Researcher: The target is L antigen family member 3 from Pleuronectoidei, possibly a single domain of it: MAASGAESRPVRGKTNPETGKLEFFLDVPFPTPQEAEVALRSLSPDREPRKGGISKQLTMSGSTLSVRWIADEARILRVSVNSFLDHLSLVVETMETFGPPVPQ

The starting antibody Fv, with its heavy chain (HC) and light chain (LC) each numbered sequentially, is: VH: EVQLVQSGAEVKKPGSSVKVSCKASGGTFSKYGISWVRQAPGQGLEWMGVILPLIDIINYAQKFQGRVTITADESTSTAYMELSSLRSEDTAVYYCARKDSESSFLWTVGYWGQGTLVTVSS VL: NFMLTQPHSVSESPGKTVTISCTRSSGSIRIYLAQWYQQRPGSAPTTVIYDNSNRPSGVPDRFSGSIDSSSNSASLTISGLKTEDEADYYCQSGDFSTKSAVFGGGTKLTVL

In silico complex, binder last:
């Protein structure tokens, strides 16, 4: 049977009517759990302002890295999402240059 | 079921601009990427750019940077693509397409509009 | 940037299996993912595979997608080939740093 319907990797935004905040979700699949874990560690936010009107949560399920943003304004969310994509590109290039992590 | 209905065919002169509309119905408009793709006669598909209307994230293909403007109006569930400084090489069918809810990237496409023929001739 | 390279055409007999390749020139196809679209003459494209191997609802399971990391390529495989499968097929992939996508040049499938 088809793999359709198994959830995985929606890219979507929404406004939470109870809080008025924007939420945005991104799923990034990796070939292995080890690569997803490296990406999680490399991309985990320790630079996002706690009071800057935005938060970014990264989690992992199997080989998929899931990212959730919550932001006060679309402008702030846009900057954070674009910055994340830039950093993701660097992480991916690093993995391609030095090879994927070797599972032990 | 999502439907994307585009504006009608246009004939334009070189040097002018065209603005094609894409109205979504039957589903949620603002949460998903709306991509624009064109196809010149007898040629393949060419990605032009994408907008995520809810948070106004916009990305363009390098080839069209500076000539294309993609916008959206959430109140009418309509996306727009404007291409300026038209040349005869811009003669093509222009498609809008919406991301399927389950795909990973903003620029992936699931549902396609019917296409809008833009002819650029003197 | 990157390019996606597909064969210009492929052909195969009804009932057989055909595979259409899509090679990415830089950056790993397995991470950037690949989509496949079918376009019959005079029609808008339709999605047959997204995110490497997923089928949208309504797409027959004889359509499948796969990745070969060693050749940095994606493949669309159609088994039990039917004359109605005759169409142009396009792969697509993207790039996080440019935040953009590229289509392959397309492959014309002929069922003889």
């Amino acid at each position: 049977m088809a793999a359709s319907g198994a959830e995985s990797r929606p890219v979507r935004g929404k406004t939470n009517p109870e809080t008025g905040k924007l939420e945005f979700f991104l799923d990034v699949p990796f070939p292995t759990p080890q690569e997803a874990e490296v990406a999680l560690r490399s991309l985990s936010p320790d630079r996002e302002p706690r009071k800057g009107g935005i938060s970014k949560q990264l989690t992992m399920s199997g080989s998929t890295l899931s990212v959730r943003w919550i932001a006060d304004e679309a402008r702030i969310l846009r900057v954070s999402v674009n910055s994340f994509l830039d950093h993701l590109s660097l992480v991916v290039e690093t993995m391609e240059t030095f090879g994927p992590p070797v599972p032990q | 079921e999502v439907q994307l209905v585009q504006s009608g065919a246009e004939v334009k002169k070189p040097g002018s601009s065209v603005k094609v509309s894409c109205k979504a119905s039957g589903g949620t408009f603002s949460k998903y990427g709306i991509s624009w793709v064109r196809q010149a006669p007898g040629q393949g598909l060419e990605w032009m750019g994408v907008i995520l209307p809810l948070i106004d994230i916009i990305n363009y293909a390098q080839k069209f940077q500076g000539r294309v403007t993609i916008t959206a109006d959430e109140s009418t569930s309509t996306a727009y693509m404007e291409l300026s400084s038209l040349r005869s090489e811009d003669t093509a069918v222009y498609y809008c397409a919406r991301k399927d809810s389950e795909s990973s990237f903003l620029w992936t496409v699931g549902y396609w509009g019917q296409g809008t023929l833009v002819t650029v001739s003197s | 940037n990157f390019m996606l390279t597909q064969p210009h055409s492929v052909s195969e007999s009804p009932g057989k299996t055909v595979t259409i390749s899509c090679t990415r020139s830089s950056g790993s196809i397995r991470i950037y993912l690949a989509q496949w679209y079918q376009q019959r003459p005079g029609s808008a494209p339709t999605t047959v595979i997204y995110d490497n191997s997923n089928r949208p609802s309504g797409v027959p399971d004889r359509f499948s997608g796969s990745i070969d990391s060693s050749s940095n390529s994606a493949s669309l495989t159609i088994s039990g080939l039917k004359t109605e499968d005759e169409a142009d097929y396009y792969c697509q992939s993207g790039d996080f740093s440019t935040k953009s996508a590229v289509f392959g040049g397309g492959t014309k499938l002929t069922v003889l």

Modeller: Every structure and every effect on binding here is a computed prediction, not a measurement.

Researcher: What does LC N54W do in CDR-L2?

Modeller: It comes out behind the start in the prediction. The asparagine has no steady contact with the target, and with tryptophan the complex cannot be placed reliably, so contacts do not explain the loss. The start remains the working design.

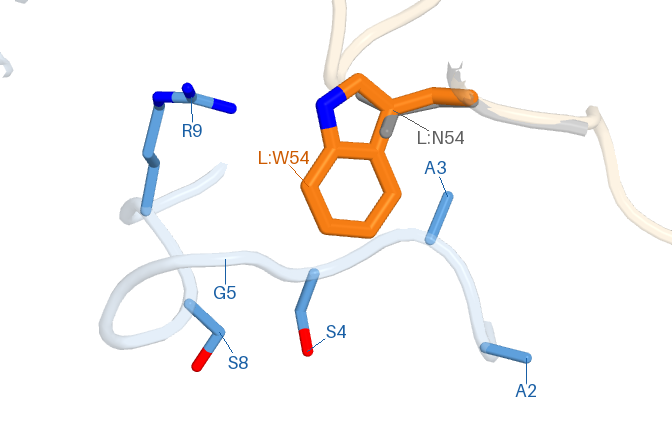
LC N54W with target A2, A3, S4, G5, S8 and R9; close-ups show the old side chain in gray, the new in orange and target residues in blue. Only one of the repeated predictions is pictured each time, with dashes for its possible hydrogen bonds; some don't hold up in repeat predictions, and the text doesn't count them.

Researcher: And HC S101Y, in CDR-H3?

Modeller: Predicted binding is about the same. Serine grazes target P10, and tyrosine only grazes target R9. Elsewhere, HC F105 gains packing on target P29 and LC K99 a hydrogen bond to target N82, without a net benefit. The serine stays.

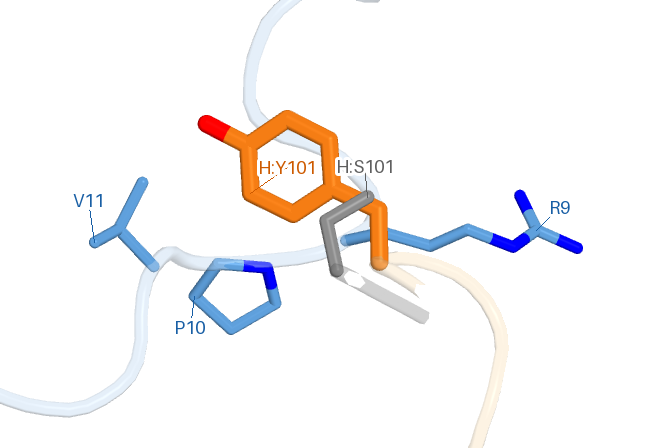
HC S101Y with target R9, P10 and V11.

Researcher: What about HC K31S, in CDR-H1?

Modeller: This design is predicted to bind more tightly. The long lysine only brushes target V11, R12 and G13, whereas serine hydrogen-bonds to the backbone of G13. A short polar side chain probably suits this close approach to the target's main chain. This becomes the working design.

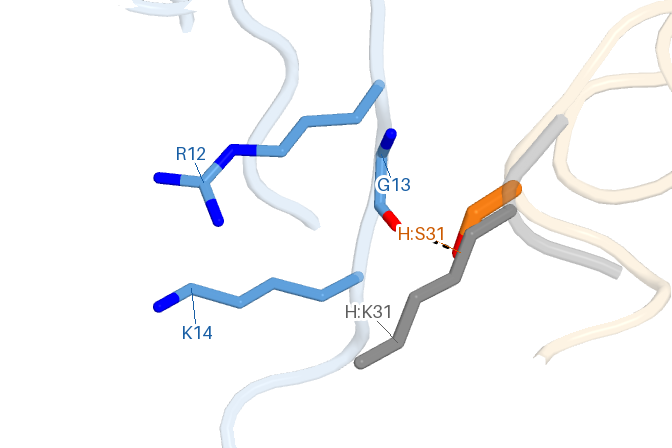
HC K31S with target R12, G13 and K14.

Researcher: How does HC I57L fare, in CDR-H2?

Modeller: It comes out ahead in the prediction and joins the working design. Both side chains rest against R78 and V81 on a target helix, while HC I55 loses its packing on target F24. Leucine branches farther from the backbone and may fit the helix better, but the contacts alone do not show why.

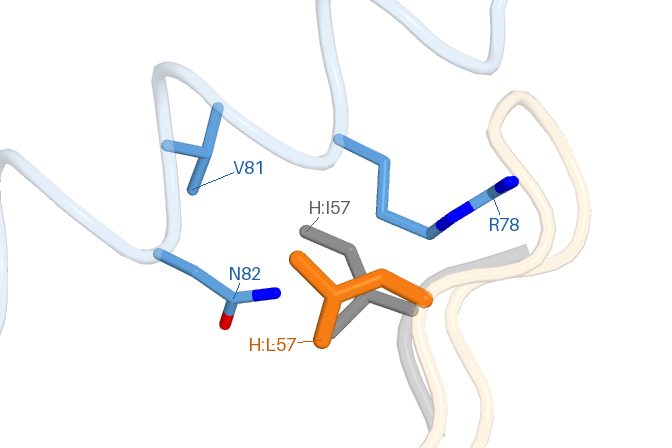
HC I57L with target R78, V81 and N82.

Researcher: What happens with HC S101A?

Modeller: The modelled interaction is essentially unchanged. Neither residue holds a contact with the target, which suggests the hydroxyl contributes little here. The mutation is not kept.

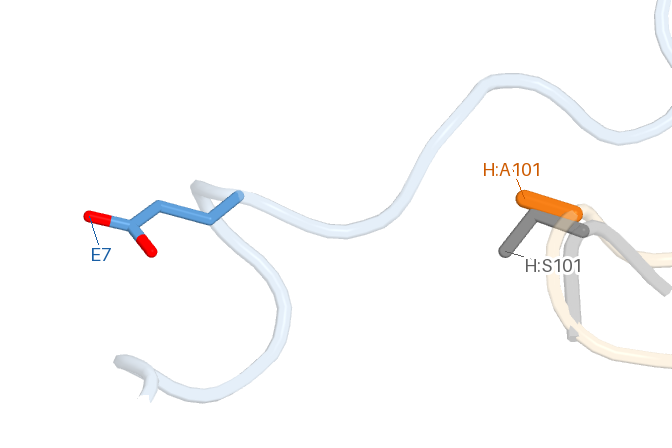
HC S101A with target E7.

Researcher: Suppose HC S101G and HC F105R in CDR-H3 are combined with LC L33Y in CDR-L1.

Modeller: Predicted binding is much weaker, so none is kept. HC position 101 still has no steady partner. HC F105 skims target D27, while its arginine replacement lies against target P29, which LC position 33 contacts both before and after. The binder shifts: HC L54 loses target K14 and L22, and HC I55 trades target A74 for V81. Crowding around the proline may dislodge CDR-H2, but no single mutation can be blamed.

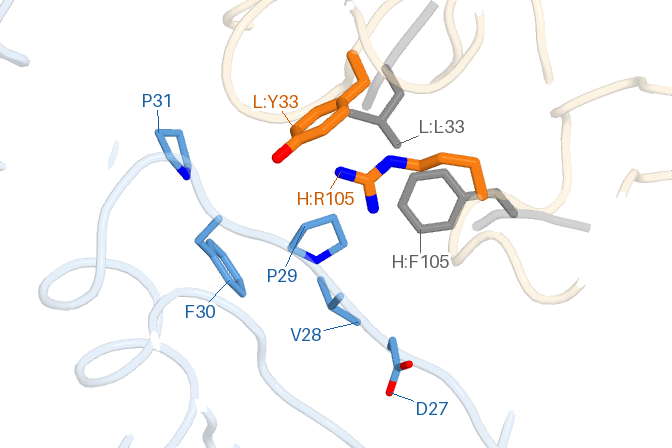
HC F105R and LC L33Y with target D27, V28, P29, F30 and P31.

Researcher: What about HC S31T, HC D56L and LC G27E together?

Modeller: They come out far behind in the prediction and are set aside. In the working design, HC S31 bonds to the target G13 backbone, HC D56 in CDR-H2 lightly touches target R78, and LC G27 in CDR-L1 brushes target E96. The variant has no dependable docked structure. Threonine's extra methyl, a lost negative charge near arginine or a new one near glutamate could each be responsible.

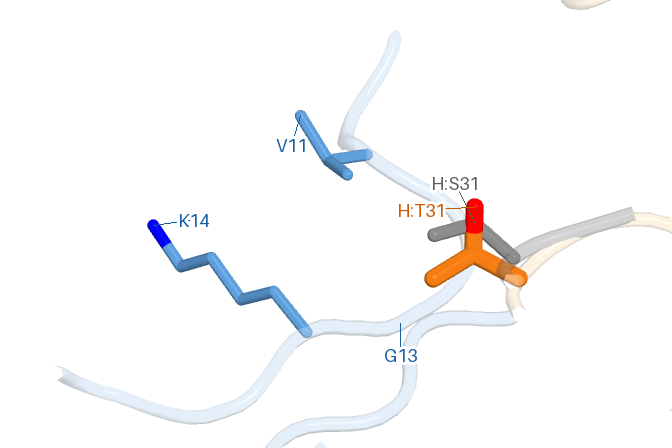
HC S31T with target V11, G13 and K14.

Researcher: What is the effect of LC I31S, in CDR-L1?

Modeller: The predicted effect is negative. Isoleucine sits against target P31 and V92, while serine instead hydrogen-bonds to target E96. HC S104 also exchanges packing on target P29 for a bond to the target D27 backbone, and HC F105 gains target L26. The new contacts apparently do not repay the lost nonpolar packing, and isoleucine stays.

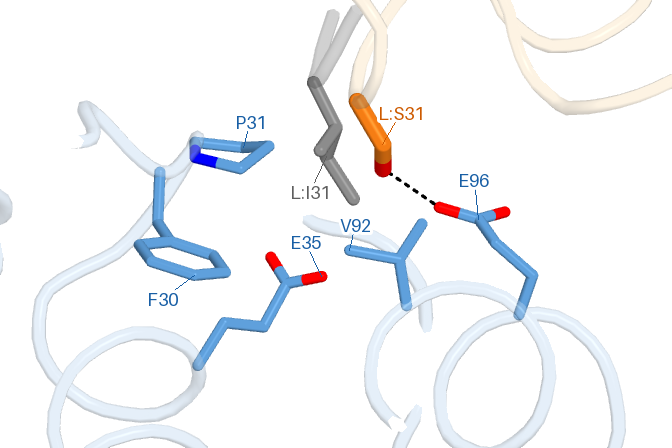
LC I31S with target F30, P31, E35, V92 and E96.

Researcher: And HC I55V, in CDR-H2?

Modeller: The modelled interaction gets much weaker. Isoleucine nestles against target A74, L77 and R78, and its backbone hydrogen-bonds to R78. Valine is one carbon smaller and may underfill this helical surface, though its complex is too uncertain to confirm that. The working design is unchanged.

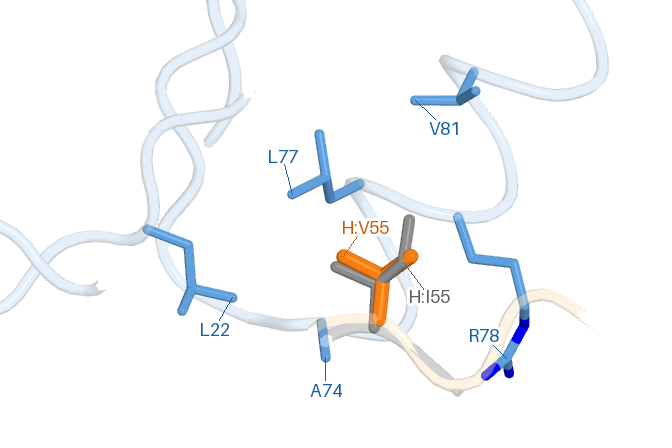
HC I55V with target L22, A74, L77, R78 and V81.

Researcher: How about LC R30L, in CDR-L1?

Modeller: It is predicted to bind far more weakly, so arginine is retained. Both residues lean on target P31, which leaves the drop unexplained by contacts. Charge may matter, since the arginine forms a salt bridge with target E35 in the starting design, but that bridge is not a steady feature of the working design.

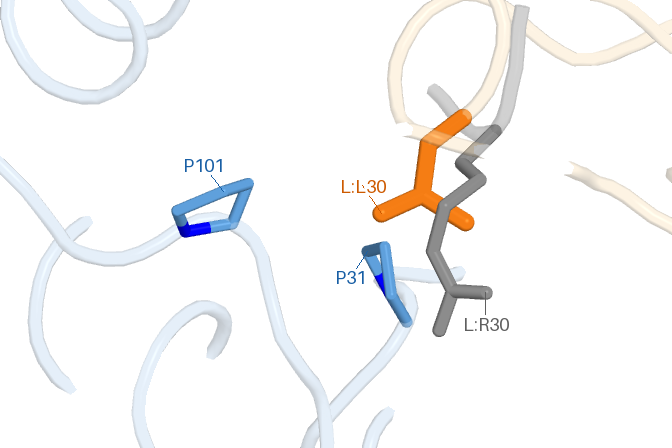
LC R30L with target P31 and P101.

Researcher: What comes of combining HC D56Y, LC P56N and LC F96Y?

Modeller: The design comes out about level in the prediction. HC position 56 still only grazes target R78, and LC position 56 in CDR-L2 has no steady contact either way. In CDR-L3, tyrosine covers target L88, S89 and V92 just as phenylalanine does. The set seems tolerated because it preserves those contacts, but it is not carried forward.

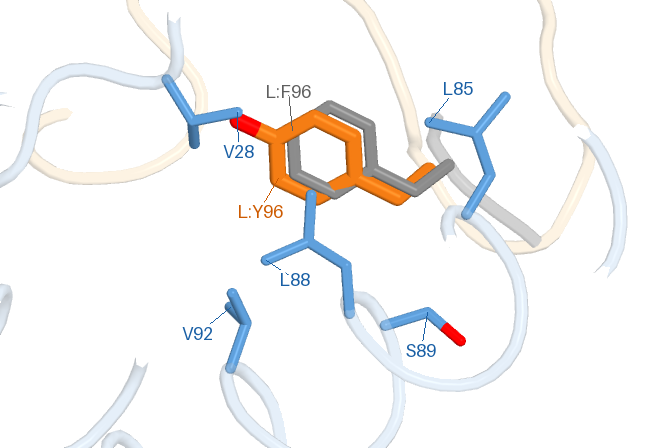
LC F96Y with target V28, L85, L88, S89 and V92.

Researcher: What does HC S103Q do, in CDR-H3?

Modeller: Predicted binding is weaker. Serine has no lasting contact, and glutamine just reaches target P10 and V11. Those faint contacts give no clear reason, although the loop may accommodate a small residue more easily. Serine stays.

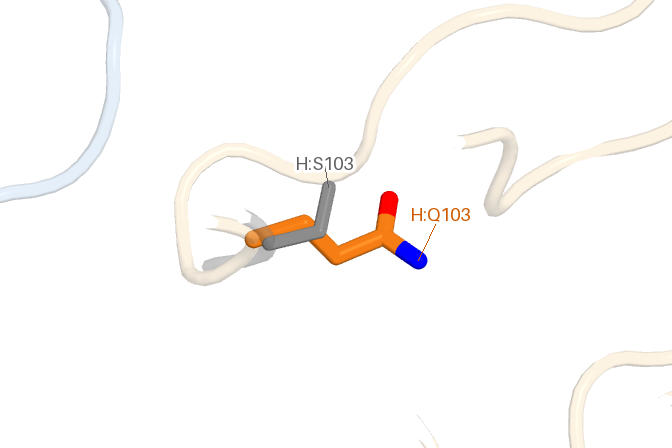
HC S103Q, with no target residue near enough to be drawn.

Researcher: And LC F96W?

Modeller: It falls behind in the prediction and is dropped. Tryptophan keeps target L88 and S89 but swaps V92 for V28. Meanwhile HC L54 loses target K14 and HC I55 gains target V81. Since the design with tyrosine here holds level, a single aromatic ring may fit this helix face better than the larger indole.

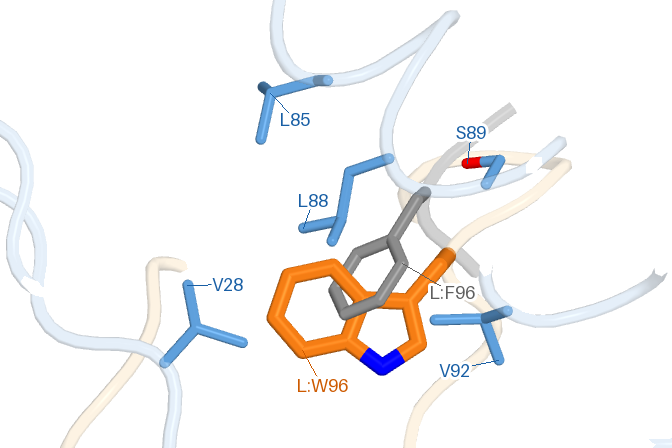
LC F96W with target V28, L85, L88, S89 and V92.

Researcher: How does HC L57E compare?

Modeller: The predicted effect is strongly negative. Leucine lies against target R78 and V81, and with glutamate no reliable arrangement emerges. Although an acid could in principle pair with arginine, this site seems to favor nonpolar contact with the valine and the arginine's carbon chain. Leucine remains.

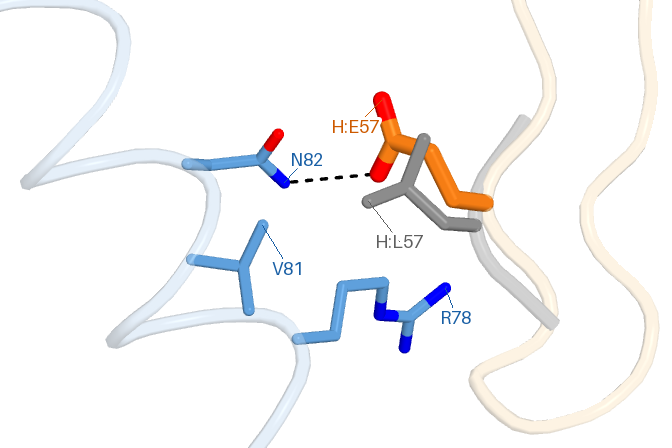
HC L57E with target R78, V81 and N82.

Researcher: What about HC I55L with HC S101G and LC S97T?

Modeller: Predicted binding is much weaker, and none is adopted. Leucine keeps target A74, L77 and the backbone bond to R78, but packs against target F24 in place of R78. Glycine brushes target R9, P10 and V11, where serine has no steady contact. In CDR-L3, threonine replaces light touches on target D86 and S89 with a hydrogen bond to S89. Nothing there clearly explains so large a loss. Altered shape at HC position 55 or a floppier CDR-H3 might, but neither mutation appears alone.

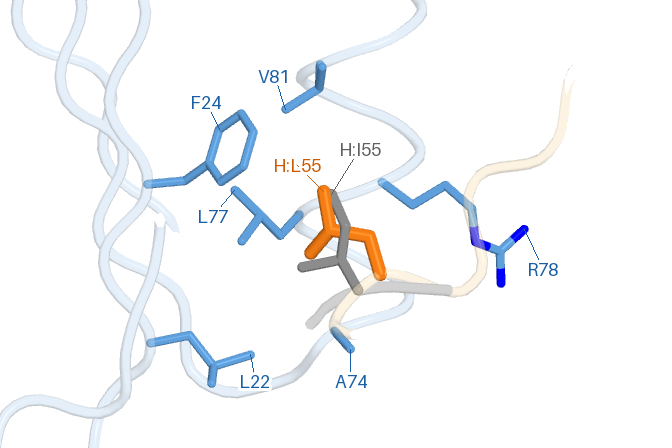
HC I55L with target L22, F24, A74, L77, R78 and V81.

Researcher: What happens with HC L52E, in CDR-H2?

Modeller: The predicted effect is roughly neutral. Glutamate rests on target F24 as leucine does, but the binder shifts. HC S31 loses its bond to target G13, and HC L54 loses target G13 and L22. In exchange, HC I55 gains target F24 and V81, and HC S103 gains target F25. These changes may cancel out, and leucine is kept.

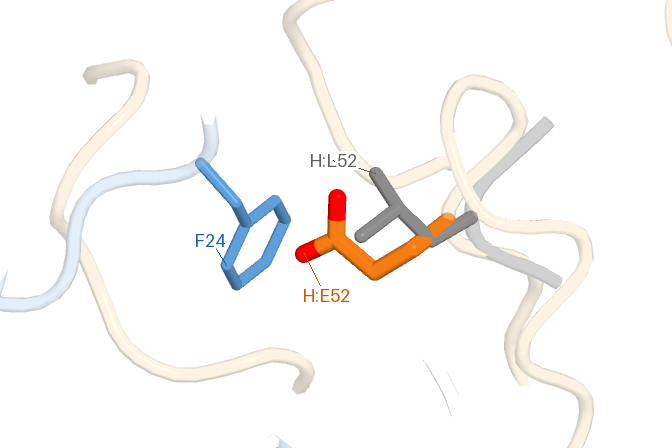
HC L52E with target F24.

Researcher: And HC K99E and HC E102G in CDR-H3, with LC K99R in CDR-L3?

Modeller: The modelled interaction gets much stronger, and all three enter the working design. HC K99 has no steady contact, whereas glutamate packs against target R12 and forms a salt bridge with it. HC E102 rests on target S8, while glycine only skims target R9. LC R99 keeps lysine's packing on target N82 and L85 and its salt bridge to D86, adding hydrogen bonds to the side chain and backbone of N82.

Elsewhere, HC S31 and HC Y32 gain packing on target V11, and HC S31 bonds backbone to backbone with target R12. HC L57 loses target V81, and LC F96 loses target V92. Better charge matching and arginine's extra hydrogen bond donors are plausible causes, but the credit belongs to the set.

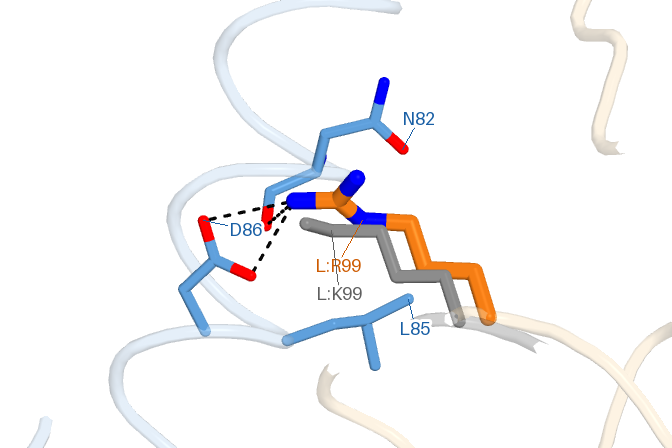
LC K99R with target N82, L85 and D86.

Researcher: Which design is best overall?

Modeller: The one carrying HC K31S, I57L, K99E and E102G with LC K99R. It is predicted to bind far more tightly than the start, with a confidently modelled interface: VH: EVQLVQSGAEVKKPGSSVKVSCKASGGTFSSYGISWVRQAPGQGLEWMGVILPLIDLINYAQKFQGRVTITADESTSTAYMELSSLRSEDTAVYYCAREDSGSSFLWTVGYWGQGTLVTVSS VL: NFMLTQPHSVSESPGKTVTISCTRSSGSIRIYLAQWYQQRPGSAPTTVIYDNSNRPSGVPDRFSGSIDSSSNSASLTISGLKTEDEADYYCQSGDFSTRSAVFGGGTKLTVL

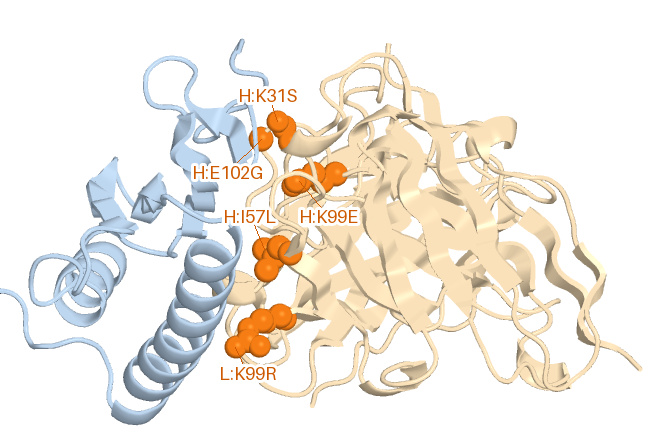
The whole final complex, with the target in pale blue, the binder in pale orange and side chains that differ from the start as orange spheres.

Researcher: So what does this target want from a binder?

Modeller: The predictions favor closely fitted nonpolar side chains. In CDR-H2, HC L54, I55 and L57 cover target L22 and F24 and the helix around A74, L77 and R78, with isoleucine preferred at HC position 55 and leucine at 57. LC I31 and L33 cover target P29 to P31 and V92, while a single aromatic ring at LC position 96 suits target L88 and S89.

Around that packing, they favor serine at HC position 31 to bond with the target G13 backbone, and arginine at LC position 30. As a set, they also favor glutamate at HC position 99 facing target R12, glycine at HC position 102, and arginine at LC position 99 facing target N82 and D86.

They argue against shortening HC I55 to valine, putting an acid at HC position 57, replacing LC I31 with serine or LC R30 with leucine, placing tryptophan at LC position 54 or 96, and lengthening HC S103 to glutamine. HC position 101 accepts alanine or tyrosine, but glycine there appears only in combinations predicted to bind much more weakly.